User: The target is an OmpR/PhoB-type domain-containing protein: MRRHLRPLGAGQCGSFHPKLKSRPSSERSPRSRQTLVPTKLWRGSMTYETPATVLVWDEQPYAGLLNHVLQQEGFHGLIADKLDEVALLAETKCPDIISLSDLPMLHAAMTARHRLYESPRTRHIPVVISLSETADAREFSAHQIGRTEYLFRPFPAQQLIATFHRLRYASSKRISNVLSFADIIINHNARRVYRNTRIVNLGPIEYQLLQHLIARPRQVFSRDELIAAVWGYNIHVVPRAVDVHISRIRKALNEFGEPNYIRTVRGEGYSIDSDIAPSAGAG

The starting design is a 90-residue minibinder: RRRRLRNFDFPPFRESFRRRFRGGGRFGRAFYRNADRIADLIGSLDSLEALEFLDRVLAAAAALDDDDDDDDDDDVFRRLLRRFRRRRRR

A model of the two together, with the target as the first chain:
């Protein structure tokens, strides 16, 4: 099976694989620390697997100092040495925030901003651009593209750091309203389900079953567990009713021949798992 | 809430600072000659003060003409430091 380094629901981003560095020795029962995958798309603000990443392109002595301060503030910093690296690192490392400055080169920061917006894989990433005092704020406001924050010098360093924290929270909150697995997306506020770009129409029971499966991918839920989660504790539903609703979900999700991600585990129940894709027929 | 630059790697920072100002204008030459003193000053500031000070240094350097006027390096450095401290008190 081919390895993919992407977060769910936000396009191609690394770290879907259980790759996180294990903690040292003080925990006596860390049975699954090597298998933990950052799942910030599944739980919003309640899931804290890794620090938010800030990609920095700025003057070299400043970029190094900023990176150190970012670490003190609970972020993971990445430094681009060259302007051309910004778009590449944004696509491959999937930062949560991008911080640019006009000090290395004025037009380069705006060019990088434009390239980031043009790519579907990076257009959602908020960008902070630090601008010199002489920059015309009205010109930049008139050319607002994407999620861009401008800071005009001189500004307190606390303002820059607070901006990173604010953008981190906004990103986390946006993720908590959306659940995703592969190309299946659930927008909870809109109560809409998508397969890639297609709207999928589900009844209320099917919606709740799908939501429960997607919240914990690869976990196998028994029919009784699914009944308890969706119908509640005091409602008698025969286990076969779950099978009918799963069949309806599959039909709706796979209507145009899409891969089936809802796996029947014989004698145990159901899970949602992309490892059953056609390429995995042999591994 | 005041945080110092604990475990910050100053030797690569000093070299990067010198490289940025090698052959620069008036302020560039002053900062190049005083790189160790500037790094020591940054180490004595809390993290946010250090970050703000360095940003102002680099912004000022970018805005100034190349000028070979030989002001005393200490006077240039003190003047910039005094500006920073005054704004910080506000």
């Amino acid at each position: 099976m081919r390895r993919h380094l992407r977060p769910l629901g936000a396009g191609q981003c690394g770290s879907f694989h259980p790759k996180l560095k294990s903690r040292p020795s003080s925990e006596r029962s860390p049975r699954s620390r090597q298998t933990l995958v950052p799942t910030k798309l599944w739980r919003g603000s309640m899931t804290y697997e890794t620090p938010a990443t800030v990609l920095v392109w700025d003057e070299q002595p400043y970029a190094g100092l900023l990176n150190h301060v970012l670490q003190q503030e609970g972020f993971h910093g990445l430094i681009a040495d060259k302007l051309d690296e910004v778009a590449l690192l944004a696509e491959t490392k999937c930062p949560d925030i991008i911080s640019l400055s006009d000090l290395p080169m004025l037009h380069a920061a705006m060019t990088a901003r434009h390239r980031l917006y043009e790519s579907p894989r990076t257009r959602h990433i908020p960008v902070v651009i630090s601008l010199s005092e002489t920059a015309d704020a009205r010109e930049f406001s008139a050319h607002q593209i994407g999620r861009t924050e401008y800071l005009f010098r001189p500004f307190p360093a606390q303002q820059l750091i607070a901006t990173f924290h604010r953008l981190r929270y906004a990103s986390s909150k946006r993720i908590s309203n959306v659940l995703s697995f592969a190309d299946i997306i659930i927008n909870h506020n809109a109560r809409r389900v998508y397969r890639n770009t297609r709207i999928v129409n589900l009844g209320p029971i099917e919606y709740q079953l799908l939501q429960h499966l997607i919240a914990r991918p690869r976990q196998v839920f028994s029919r009784d567990e699914l009944i308890a989660a969706v119908w509640g504790y005091n409602i008698h539903v025969v286990p076969r009713a779950v099978d009918v609703h799963i069949s309806r979900i599959r039909k709706a999700l796979n209507e145009f021949g899409e891969p089936n991600y809802i796996r029947t585990v014989r004698g145990e129940g159901y899970s949602i798992d992309s490892d059953i894709a056609p390429s995995a027929g042999a591994g | 809430r005041r945080r110092r630059l604990r475990n910050f790697d100053f030797p690569p920072f000093r070299e990067s600072f010198r490289r940025r100002f090698r052959g620069g204008g008036r302020f560039g030459r002053a900062f190049y000659r005083n790189a160790d003193r500037i790094a020591d000053l940054i180490g004595s500031l809390d993290s946010l003060e250090a970050l703000e000070f360095l940003d102002r240094v680099l912004a000022a350097a970018a805005a100034l003409d190349d000028d070979d006027d030989d002001d005393d390096d200490d006077d240039v450095f003190r003047r910039l430091l005094r500006r920073f401290r005054r704004r910080r008190r506000r």

How does it sit on the target?

Reply: The complexes are modelled, so structures and outcomes alike are predictions rather than measurements. Binder helix 3 lays L48, L51, L54 and L58 across a largely hydrophobic patch that includes target Y62, L65, V69 and A157. Binder D55 and R20 form salt bridges with target R153 and E59, respectively. F13 and F17 in binder helix 1 meet target P61, while the binder's N-terminal loop follows target L65, H68 and Q72.

User: Call the best design so far the parent. What does the binder mutation L48I do?

Reply: It is predicted to be harmless, with no clear gain, so the parent stays. Isoleucine keeps leucine's contacts with target A157 and Q158 and also reaches I161. Either branched hydrophobic side chain seems to fit.

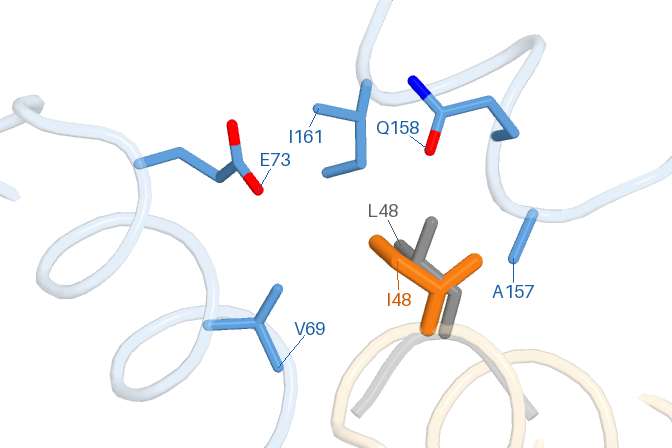
L48I near target A157, Q158 and I161, with the old side chain gray, the new one orange and target residues blue. Throughout, dashed lines are the polar contacts of just the one model drawn; only those that persist from model to model count as bonds in the text.

User: What about R1Y+R6Y+N7T+S47N?

Reply: The calculation disfavors it. Binder N47 keeps serine's hydrogen bond to target Q72, and positions 1 and 7 have little or no contact either way. However, the binder loop loses its hydrogen bonds from position 6 to target H68 and from R3 and R4 to target Q72. A loosened loop may be the cost, though no single mutation can be blamed.

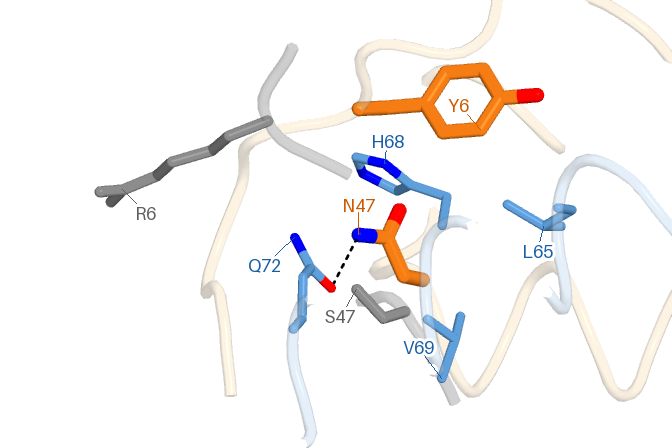
S47N and R6Y near target H68, V69 and Q72.

User: And A62P?

Reply: It is predicted to be neutral. Alanine in helix 3 only grazes target L103, and proline has no lasting contact. Proline often disrupts helices, but this position may be peripheral enough to tolerate it.

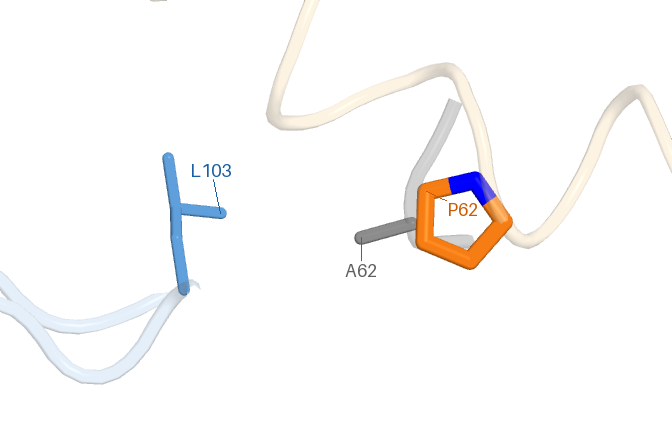
A62P with target L103.

User: How does L58A fare?

Reply: It is predicted to be very harmful. Leucine in helix 3 rests against target E59 and Y62, whereas alanine only brushes E59. This mutation stands alone, suggesting that the position needs enough bulk to reach the tyrosine ring.

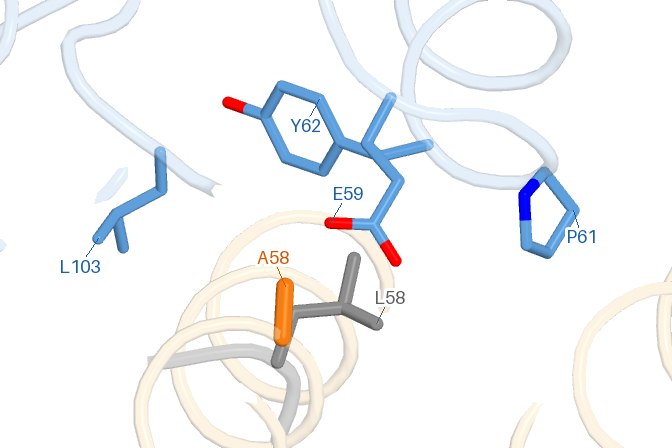
L58A near target E59, P61 and Y62.

User: What happens with R3H+L51I+D55E+R87E?

Reply: The calculation strongly disfavors it. Binder H3 loses arginine's hydrogen bond to the backbone of target Q72. Binder I51 keeps leucine's neighbours, E55 still pairs with target R153, and position 87 is off the interface. Isoleucine's branching or glutamate's extra length might fit less well, but the contacts do not explain so large a drop.

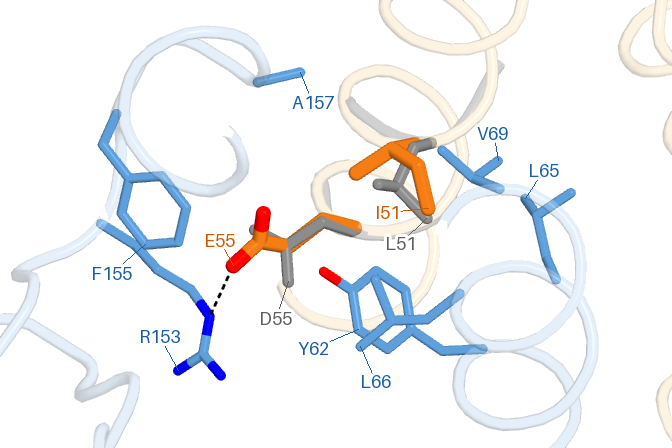
L51I and D55E near target Y62, L65, V69 and R153.

User: What does P12R do?

Reply: It is predicted to be helpful, and this design becomes the parent. Neither residue makes stable contact with the target. Elsewhere, binder S16 gains contact with target P61, and binder L58 loses target E59. Removing proline may let helix 1 settle differently, an indirect effect.

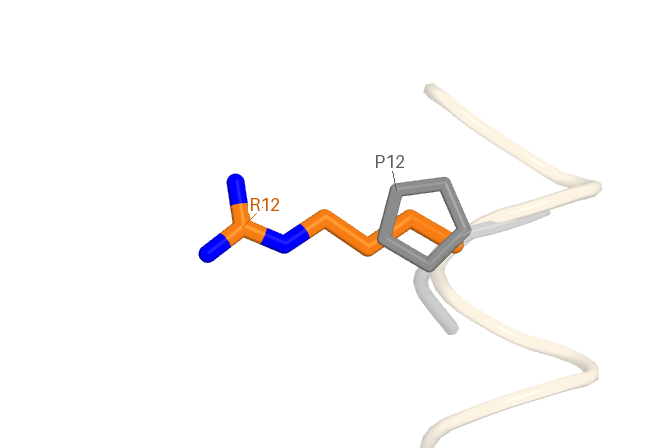
P12R, with no target residue close enough to draw.

User: And F8L on that parent?

Reply: It is predicted to be harmful. Phenylalanine in the binder loop spans target L65 and H68, while leucine reaches only H68. Smaller adjustments follow, including loss of the contact between binder S16 and target P61. The broad ring probably covers this surface better.

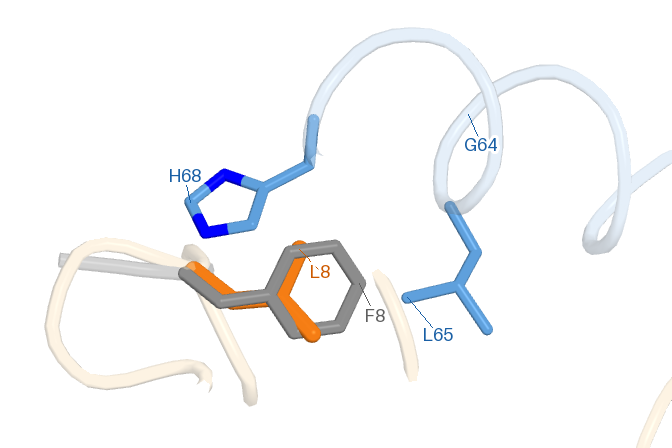
F8L near target G64, L65 and H68.

User: How about R6E?

Reply: This charge reversal is predicted to be harmless, and the parent stays. Both residues hydrogen-bond to target H68 through their backbone, which likely explains why the charge matters little.

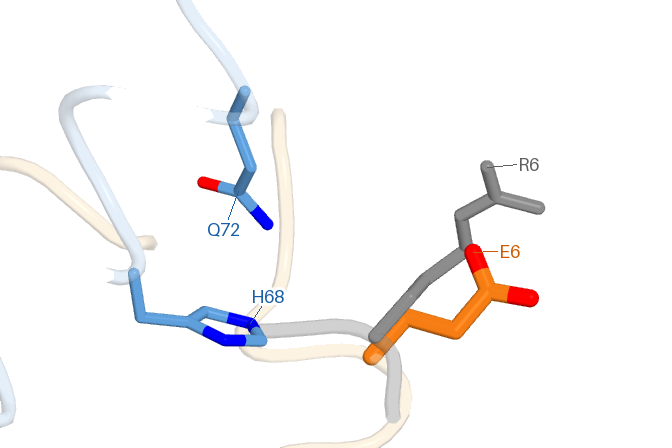
R6E with target H68 and Q72.

User: What comes of F8K+E52D+L54R+D55N?

Reply: It is heavily disfavored by the calculation. Binder K8 loses the ring's packing, and D52 exchanges contact with target P156 for a hydrogen bond to the A157 backbone. Binder R54 gives up target P61 and L65, pairing with target D58 but approaching the like-charged R153. Binder N55 hydrogen-bonds to that arginine in place of the salt bridge. The binder shifts, and its loop loses its hydrogen bonds to target H68 and Q72. Putting charges on hydrophobic surface is a plausible cause, though the trial does not isolate it.

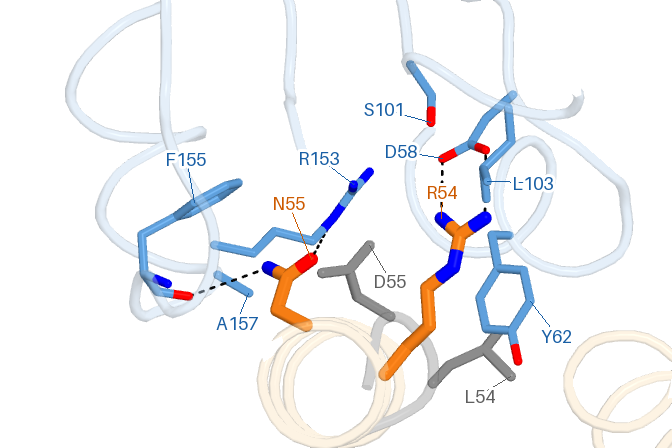
D55N and L54R near target D58, Y62, R153 and F155.

User: And R6H?

Reply: The calculation neither favors nor disfavors it. The backbone hydrogen bond to target H68 survives, as it does with glutamate. That tolerance may have limits, since the bond disappears in the combination containing R6Y.

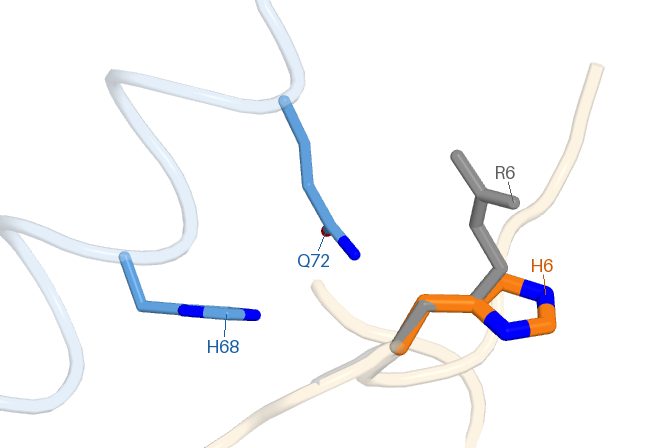
R6H with target H68 and Q72.

User: What about R3N+F13R+L51V+L54I?

Reply: The set is predicted to be severely harmful. The binder cannot be placed reliably, so its new contacts are unknown. In the parent, R3 bonds to target Q72, F13 covers target P61, and L51 and L54 share target Y62 and L65. Charging position 13 could spoil that packing, as could valine and isoleucine, which branch near the backbone and suit helices less well than leucine.

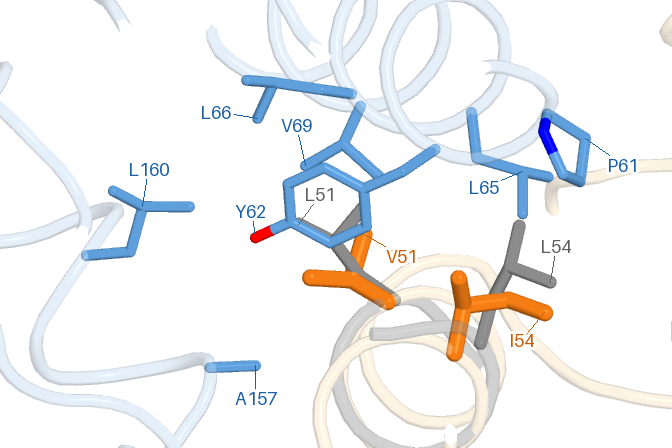
L51V and L54I with target P61, Y62, L65 and V69.

User: How does R56Y do?

Reply: It is predicted to make little difference and is not kept. Arginine in helix 3 only skims target P154 and F155, and tyrosine finds no regular partner, so little seems to be at stake.

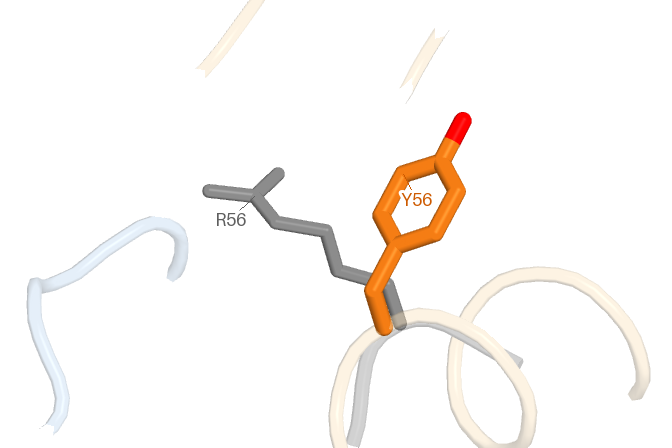
R56Y, with the old binder laid onto the new pose and no target residue close enough to draw.

User: And S16Y+S47Q+L48A+L51F?

Reply: The calculation disfavors it by a wide margin. Binder Y16 moves from target P61 to Q60 and G64, and binder Q47 trades the hydrogen bond to target Q72 for contact with V69. Binder A48 loses nearly all of leucine's packing. Binder F51 keeps the same neighbours, but E52, D55 and L58 further along helix 3 each lose some packing. The larger ring may displace the helix while alanine leaves a gap, although their effects cannot be separated.

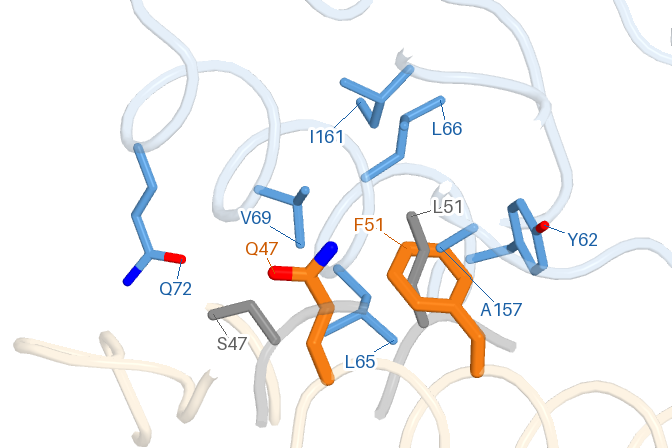
L51F and S47Q near target Y62, L65, V69 and Q72.

User: What does F8L+S16Q+F17Y+L51Q do?

Reply: It is predicted to be very harmful, and no dependable binding arrangement emerges. F8L is already unfavorable alone, positions 16 and 17 both meet target P61 in the parent, and L51Q puts a polar amide where leucine nestles among target Y62, L65, L66, V69 and A157. Burying that amide would probably be costly, but its share is unknown.

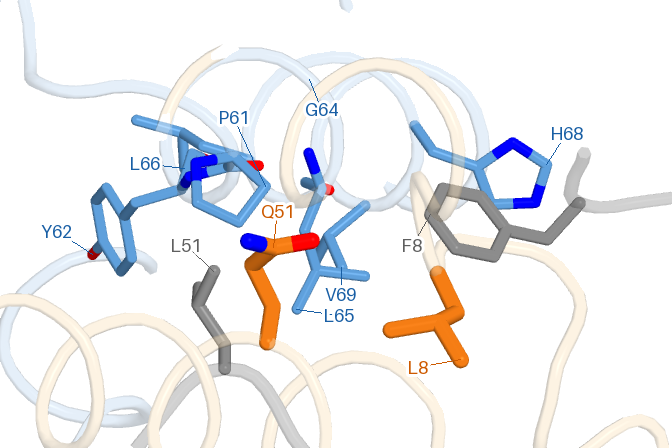
L51Q and F8L laid onto the earlier design's pose, with target Y62, L65, H68 and V69.

User: How about V76R?

Reply: It is predicted to be harmless, leaving the parent unchanged. Neither residue at this helix 4 position engages the target, which fits the result.

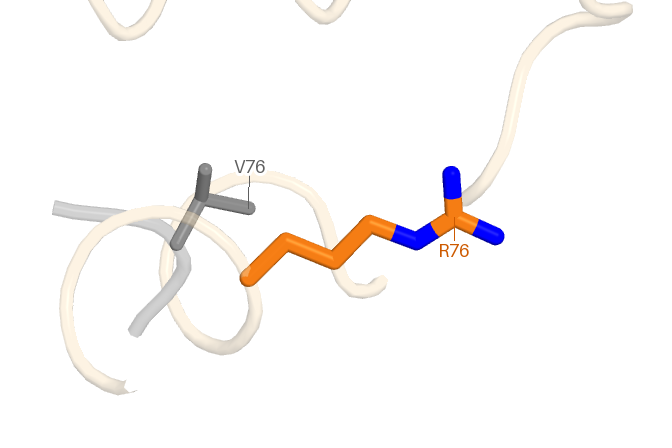
V76R, with no target residue close enough to draw.

User: And S16Q+I38V+D73A+R78Q?

Reply: The calculation favors it, and it becomes the parent. Binder Q16 keeps serine's contact with target P61 and extends to Q60. Binder positions 38, in helix 2, and 73 and 78, in helix 4, stay off the interface. Binder R4 loses its hydrogen bond to target Q72, and binder L58 loses a contact with target P61. Glutamine's reach may help, but S16Q also appears in a strongly disfavored combination, and the other mutations could contribute.

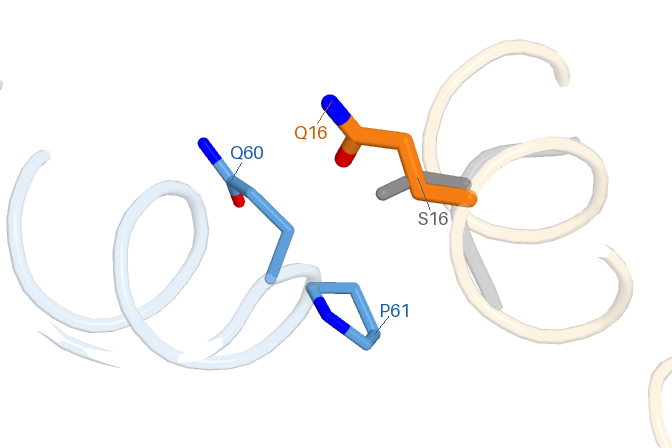
S16Q with target Q60 and P61, the old binder laid onto the new pose.

User: Which design is best overall?

Reply: The one carrying P12R+S16Q+I38V+D73A+R78Q is strongly favored over the start, with a confidently predicted interface. Its sequence is: RRRRLRNFDFPRFREQFRRRFRGGGRFGRAFYRNADRVADLIGSLDSLEALEFLDRVLAAAAALDDDDDDDDADDVFQRLLRRFRRRRRR

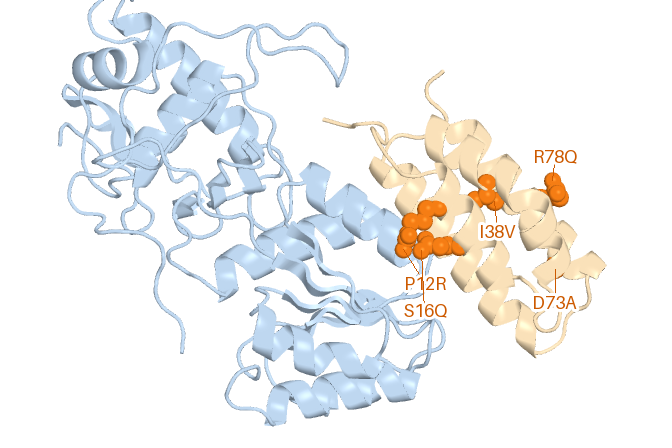
The final complex, with the target pale blue, the binder pale orange and side chains that differ from the start as orange spheres.

User: What does this target want from a binder?

Reply: The predictions favor a helical face of leucines against the patch around target Y62 and L65. The clearest evidence is for bulk at binder L58 and, in the loop, an aromatic ring at F8. Binder L51 and L54 also look important, though they change only in combinations, while position 48 accepts leucine or isoleucine.

Around that core, the favored design covers target P61 with F13, Q16 and F17, pairs acidic D55 with target R153 and basic R20 with target E59, and hydrogen-bonds to target H68 and Q72 through the loop and S47. Arginine is preferred to proline at binder position 12, and positions 6, 56, 62 and 76 tolerate the single mutations tried. The predictions argue against shrinking binder F8 or L58, and against combinations that put polar, charged or differently shaped side chains at L51 and L54 or loosen the loop.